A binder for this site has to deal with a surface that is rich in arginine and lysine but also carries exposed aromatic rings and stretches of strand backbone. Charged groups give up favorable contacts with water when buried, so they need partners in return, while rings need something shaped to cover them. The target is an RNA 2',3'-cyclic phosphodiesterase from Thermoanaerobacteraceae, and the binder is a helical miniprotein of 68 residues. Every structure and every change in binding described here comes from computation, not experiment.

Target sequence: MRAFLAVKLSESVINDIKNLQDELKKYTIKGRWTNKDNLHITLKFFGEINVEEVNKIREITNNISLSFKSFGIRLNKIGCFEGKDNIRVLWVNVVDDKNLMALHDALETELSKAGYRKDDKKFKTHITIARDITLIKSIEEINSIYKLNSDYFMISNIYLMESKLENNKRVYVPIFDVPLRNQ

Starting binder: MTEEEKKYEKLYKIAKRLYEELKKVFGGEAKELSYNEAYEFLEENFGDVDESDEDEIEKLFFEIRESQ

Modelled complex:
Amino acid sequence: MRAFLAVKLSESVINDIKNLQDELKKYTIKGRWTNKDNLHITLKFFGEINVEEVNKIREITNNISLSFKSFGIRLNKIGCFEGKDNIRVLWVNVVDDKNLMALHDALETELSKAGYRKDDKKFKTHITIARDITLIKSIEEINSIYKLNSDYFMISNIYLMESKLENNKRVYVPIFDVPLRNQ
Amino acid sequence: MTEEEKKYEKLYKIAKRLYEELKKVFGGEAKELSYNEAYEFLEENFGDVDESDEDEIEKLFFEIRESQ
């Protein structure tokens, strides 16, 4: 099964991002919008794994979770990667993410010891919200007009997600979740 | 050409097409993306690729990127 470790967003944050997407659609000629059910922050993508590897990853993740209390992060600005004629990737950045970065680094270290390739690039926290969009306003204009709620939301669980096709659509389904410690 | 060689060539062509699409999106930064960012691109861009082939195509995609 194709799988990745992720953290999920709170319902209030998902609704804030959905409202942002709905506002951006008013300025959009075309685009592919991330389904609200697929909104997440990826920690580690594994590619194809088997059941024995799922059990190993669960054990590693559970051991690391014992070292982390639940923590807050918050949304920041919209960022993008522009192609010639359109925006190829649109995302929301997060800030005050030091605990999320520390969790990522702990996972990378222990997964590397278990034989999973360590990423050689710096971890960047982001939430992809659209692809291949054509906007009639610049991202700078949008960031000046529409401001996401900057309140903290809690990260309380680590998920292993299966990535699979259902009816020719990419769907992310939880395989397991591991709670962080209570505050 | 063996059936294995025909399949490898087919999957390599798909992986190369996907890497060319990555370069269209990210330009010179395509080589500098993290593995997580590149995996996310692949997840969204496999399209009608047979799900059983995704793993080999992914492997070939990263081999192509490393060789650039």

In the starting model, the binder's third helix lies across the site. Its N36 hydrogen bonds to the target's backbone, Y39 rests on target F45, and E40, E43 and E44 meet target arginines. Binder V25 and F26, in the first helix, contact target R88 and F81, while E54 and E58, in the fourth, pair with target R2. Each variant is made from the best design so far and compared with it. Edited positions always belong to the binder.

## Variant 1: position 32

Changing E to D at position 32 leaves predicted binding about the same. This second-helix residue forms a salt bridge with target K121 in either form, so the flexible lysine appears able to accommodate an acid one carbon shorter. Binder E44 also picks up a hydrogen bond to target Y172, without evident benefit. The starting design stays in place.

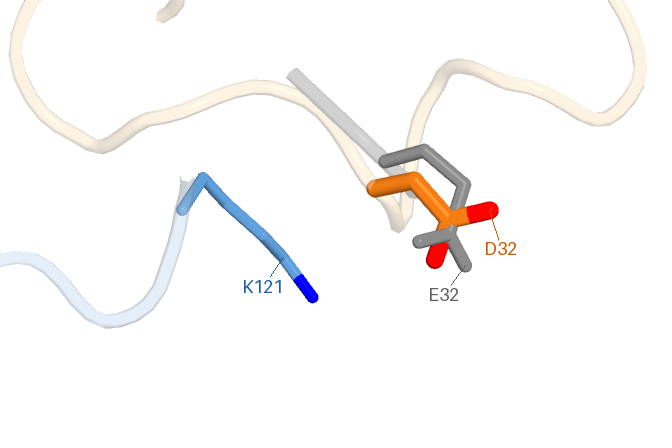
E to D at position 32 beside target K121, with the old side chain gray, the new one orange and target residues blue. Dashes in these pictures mark polar contacts in a single prediction; the text goes by what most predictions agree on, which may be fewer bonds.

## Variant 2: positions 25, 35 and 44

Together, V to T at position 25, Y to R at position 35 and E to D at position 44 give a predicted gain. T25 lies against target R88 as valine did. R35 keeps the backbone hydrogen bond and packing with target D119, but replaces tyrosine's contacts with target R117 by a close approach of like charges. D44 gives up its bonds to target R32 and forms a salt bridge with target R131, which glutamate only leaned on.

Elsewhere, binder N36 and E40 lose hydrogen bonds to target D119 and H126, respectively. With such mixed changes no single edit can take the credit, and all three are carried forward.

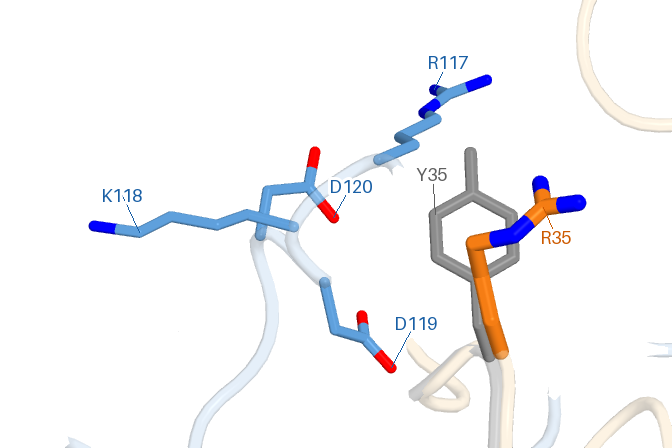
Y to R at position 35, with target R117, K118, D119 and D120.

## Variant 3: positions 32, 37 and 39

A predicted loss follows from E to K at position 32, E to F at position 37 and Y to E at position 39. The original glutamates pair with target K121 and K124, and the tyrosine covers target F45 and G47. The variant has no reliable placement on the target, so its new contacts are unknown. Removing those acids or putting a charge against a ring could each contribute, and the edits are dropped.

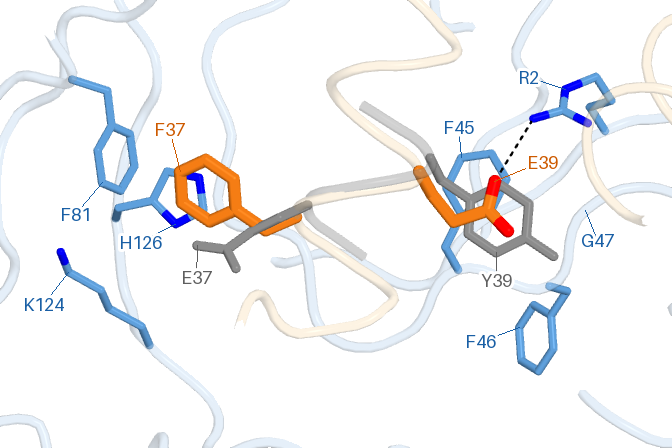
Y to E at position 39 and E to F at position 37, with target residues including F45, G47 and K124.

## Variant 4: positions 10, 39 and 46

Combining K to E at position 10, Y to K at position 39 and F to L at position 46 produces a large predicted loss. Binder K10 has no lasting target contact, and binder F46 only grazes target R2 and R170. Suspicion therefore falls on position 39, where lysine would replace a flat ring with a positive charge near target R2. That remains an inference, since the edits come together and the complex cannot be modelled with confidence. None is kept.

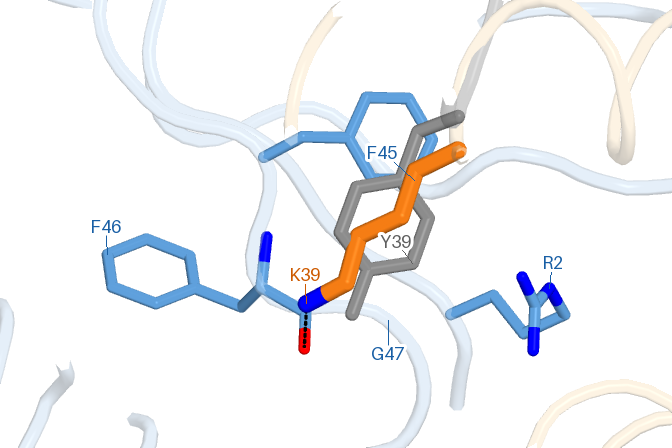
Y to K at position 39, with target R2, F45, F46 and G47.

## Variant 5: position 40

On its own, E to W at position 40 causes a large predicted loss. The glutamate reaches from the third helix to hydrogen bond with target T42 and pair with target R131. Tryptophan is much bulkier and has no negative charge, so it probably suits this polar spot poorly. No dependable binding arrangement emerges to show whether size or charge matters more, and E40 stays.

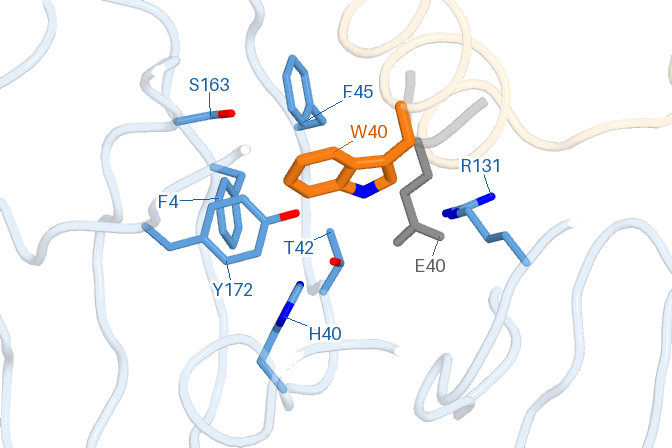
E to W at position 40, among target residues including H40, T42, F45 and R131.

## Variant 6: positions 21, 35 and 44

The edits E to F at position 21, R to A at position 35 and D to M at position 44 bring a large predicted loss. Beforehand, E21 only brushes target R88, R35 lies against target D119, and D44 pairs with target R131. All three replacements are nonpolar, and methionine cannot offer the arginine a countercharge. This is a plausible cost, but the variant's placement is too uncertain to confirm it. The edits are discarded.

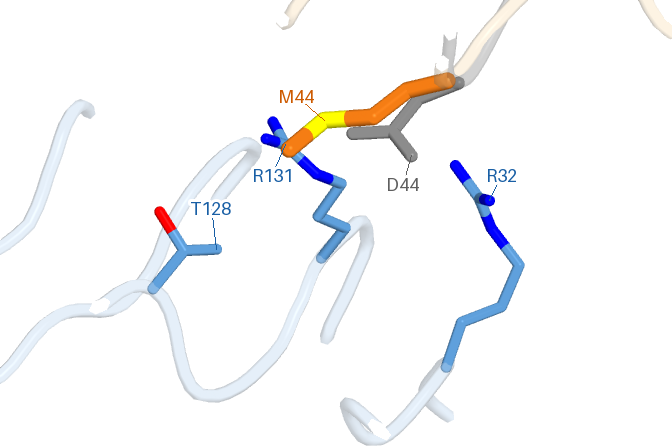
D to M at position 44, with the variant overlaid on the earlier design's pose and target R32, T128 and R131 drawn.

## Variant 7: position 39

Y to L at position 39 results in a predicted loss, and the model no longer settles on a clear binding position. This variant isolates the tyrosine that covers target F45 and G47. Leucine is hydrophobic, but shorter and branched, which suggests that a nonpolar side chain is not enough and that tyrosine's particular shape matters. Y39 is retained.

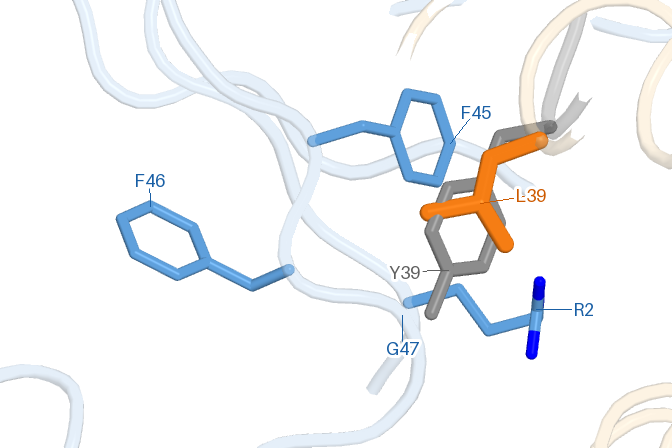
Y to L at position 39, facing target R2, F45, F46 and G47.

## Variant 8: positions 21, 39 and 43

With E to W at position 21, Y to W at position 39 and E to Q at position 43, there is a large predicted loss. E21 is peripheral, but E43 forms salt bridges with target R2 and R170, hydrogen bonds to target S163 and shares target F45 with Y39. Glutamine preserves the shape while removing the charge, and tryptophan at 39 may be too large. Without a trustworthy model of the complex these explanations cannot be separated. Nothing is carried forward.

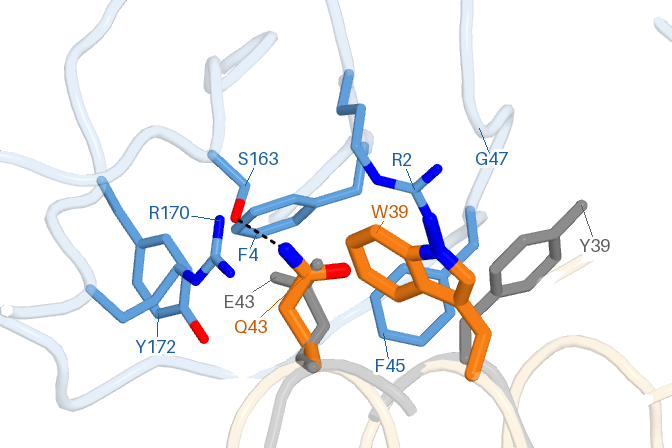
E to Q at position 43 and Y to W at position 39, with target residues including R2, F45, S163 and R170.

## Variant 9: position 26

F to Y at position 26 yields a large predicted gain. Both rings sit against target F81 and V89, so the edit preserves the packing while adding a hydroxyl near target R131. Meanwhile, binder D44 gains a backbone hydrogen bond to target R32, binder N45 also bonds to R32, and binder N36 loses contact with target K44. The hydroxyl may suit the polar rim of this hydrophobic patch and help the binder settle. This becomes the best design so far.

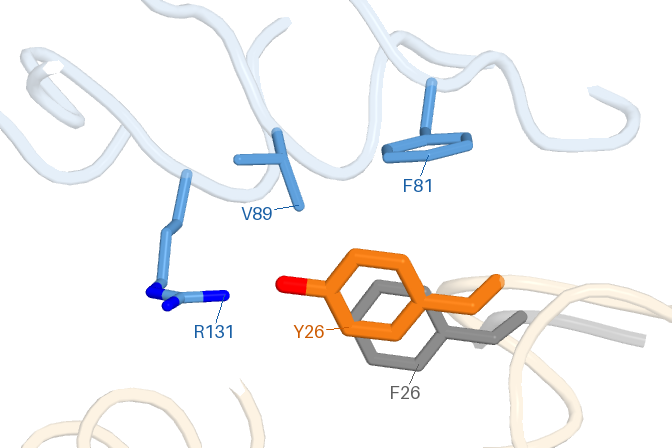
F to Y at position 26, with target F81, V89 and R131.

## Variant 10: position 32

A large predicted loss comes from E to V at position 32. The salt bridge with target K121 dwindles to a glancing contact, although binder N36 regains its packing against target K44. The missing charge may contribute, as may valine's branching close to the backbone, which helices tend to disfavor. The contacts alone do not establish why the loss is so large. E32 remains.

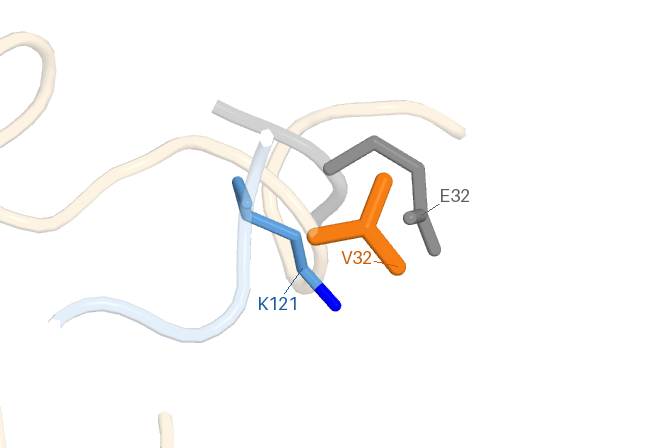
E to V at position 32, beside target K121.

## Variant 11: positions 26, 36 and 58

Making Y to L at position 26, N to L at position 36 and E to D at position 58 leads to a large predicted loss. L26 still touches target F81 but no longer reaches V89. L36 packs against target T42 and F123 and bonds through its backbone to target D119, but it cannot reproduce asparagine's hydrogen bonds to the backbone of target L43 and F45.

D58 keeps the salt bridge with target R2, though binder E54 loses its own, and other contacts shift too. The two leucines are the likelier causes, but neither is isolated, and the set is dropped.

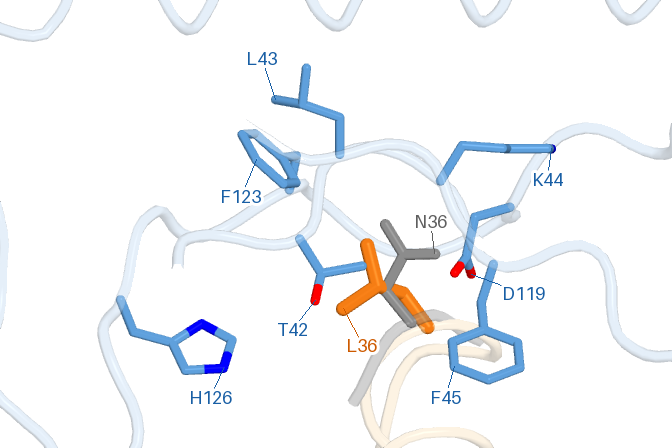
N to L at position 36, with target residues including T42, L43, F45, D119 and F123.

## Variant 12: position 36

Predicted binding is essentially unchanged by N to T at position 36. Threonine retains the contact with target T42 and the hydrogen bond to the backbone of target F45. It loses the bond to target L43 but adds one from its own backbone to target D119, while binder E43 gains one to target Y172. A small polar side chain seems sufficient here. With no clear advantage for threonine, N36 stays.

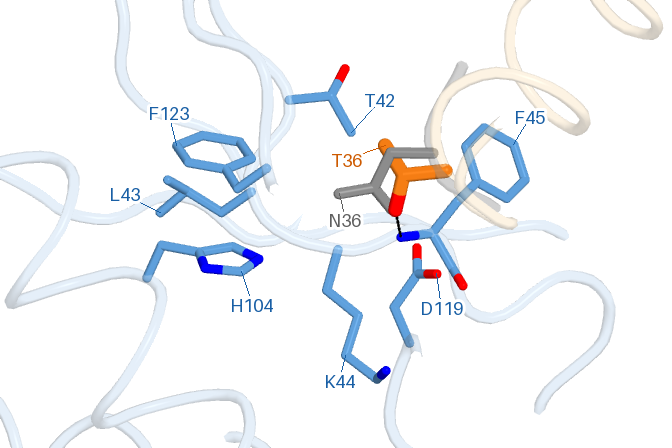
N to T at position 36, with target residues including T42, L43, F45 and D119.

## Variant 13: position 8

Y to E at position 8 gives a predicted gain. Neither side chain makes a persistent target contact from this early part of the first helix, and the only addition is binder E37 packing against target K124. Extra negative charge might help near a basic surface, but the contacts do not explain the result. The edit is carried forward.

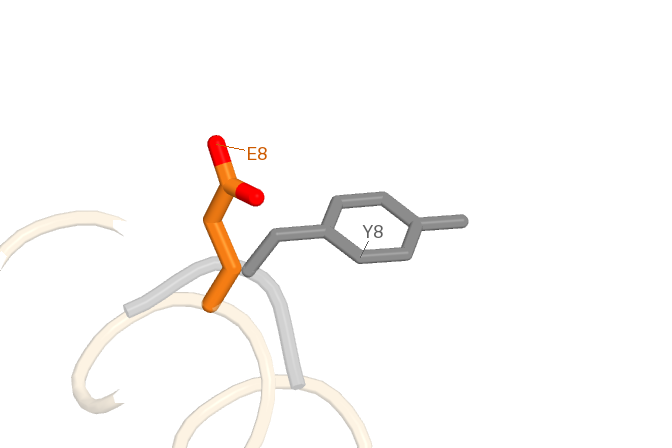
Y to E at position 8, with no target residue close enough to draw.

## Variant 14: position 62

For F to L at position 62, the outcome is a predicted loss. This fourth-helix residue has no steady contact with the target before or after, so the interface offers no explanation. The ring may support the binder's own fold, and it is kept.

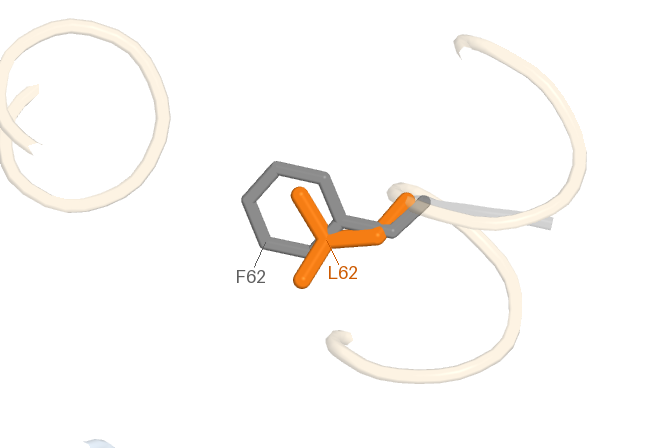
F to L at position 62, with no target residue near enough to show.

## Variant 15: position 24

K to E at position 24 makes no appreciable difference to predicted binding. Either side chain only skims target R88, although neighboring binder T25 now hydrogen bonds to that arginine. Reversing a charge seems to achieve little at this loosely engaged edge, and the edit is not adopted.

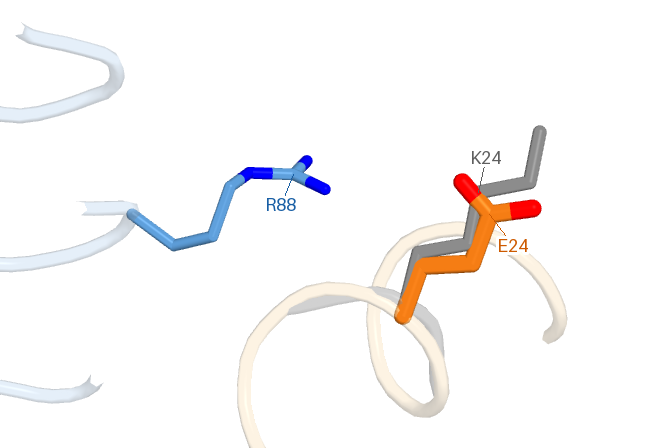
K to E at position 24, near target R88.

## Variant 16: positions 32, 33 and 44

Taken together, E to A at position 32, L to M at position 33 and D to N at position 44 produce a large predicted loss. A32 gives up the salt bridge with target K121, and position 33 remains only lightly in touch with that lysine. N44 keeps the backbone bond to target R32 and the packing on target R131, but loses the charge pairing.

Binder Y26 also loses its contact with target V89 and a hydrogen bond to R131 that it makes in the best design so far. A weaker hold around R131 may thus outweigh new contacts by binder Y39 and E40. The edits are not kept.

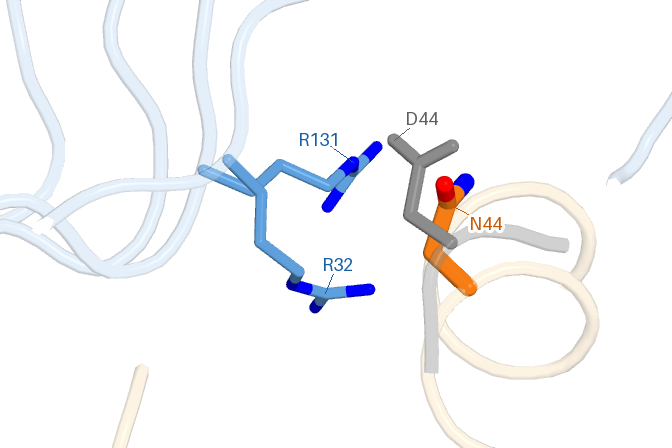
D to N at position 44, with target R32 and R131.

## Variant 17: positions 32, 50 and 58

E to F at position 32, D to P at position 50 and E to D at position 58 together give a predicted gain. F32 trades the salt bridge for light contact with target K121 and K124, so an acid here is not indispensable. Position 50 has no stable target contact in either form, though proline may stiffen its loop. D58 preserves the salt bridge with target R2, and binder E43 and F46 now pack against that arginine. A closer fit around R2 could explain the gain, but no edit is isolated. All three are kept.

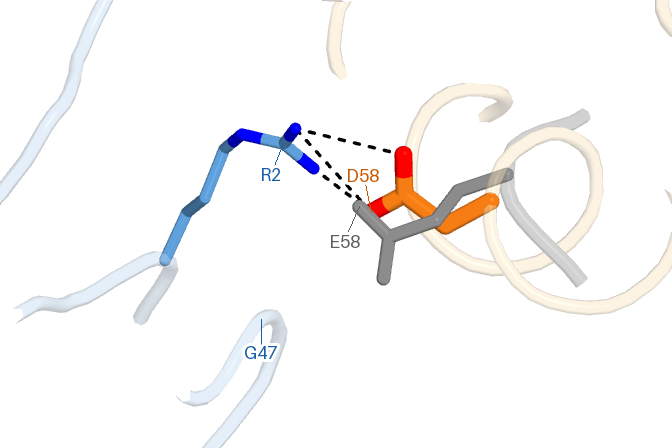
E to D at position 58, with target R2 and G47.

## What the target asks for

Variant 17 is the best design overall, with a confidently modelled interface and a large predicted gain over the start. It carries E8, T25, Y26, F32, R35, D44, P50 and D58.

Final binder: MTEEEKKEEKLYKIAKRLYEELKKTYGGEAKFLSRNEAYEFLEDNFGDVPESDEDEIDKLFFEIRESQ

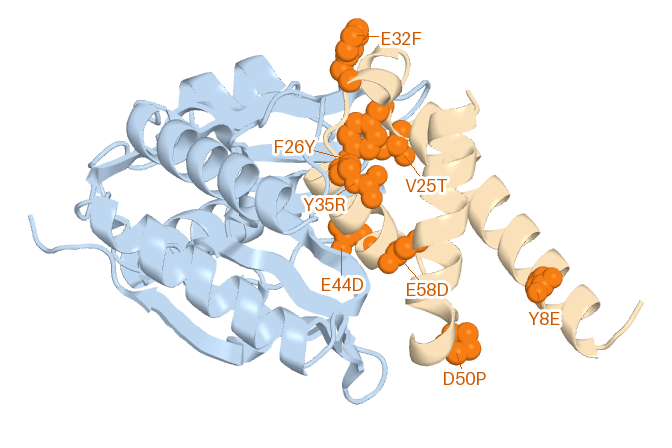
The final complex, with the target pale blue, the binder pale orange and side chains that differ from the start as orange spheres.

The predictions favor an acidic binder face with well-fitted tyrosines. Binder Y39 covers target F45 and G47, and every variant replacing it shows a predicted loss. Binder Y26 covers target F81 and V89 and hydrogen bonds to R131. Between these patches, position 36 suits a small polar residue, N or T, that can bond to the target's backbone.

The favored acids have specific partners: binder E40 with target T42, D44 with R131, E43 and E54 with R2 and R170, and D58 with R2. Support is most direct for E40, since 43, 44 and 58 change only alongside other edits and 54 is never varied. Away from the interface, the models prefer E at 8 and F at 62.

The predictions argue against tryptophan at 40, leucine at 39 and valine at 32, although 32 accepts D and, with accompanying edits, F. More tentatively, they discourage leucine at 26 or 36 and removing the negative charges at 43 and 44, which face the target's arginines.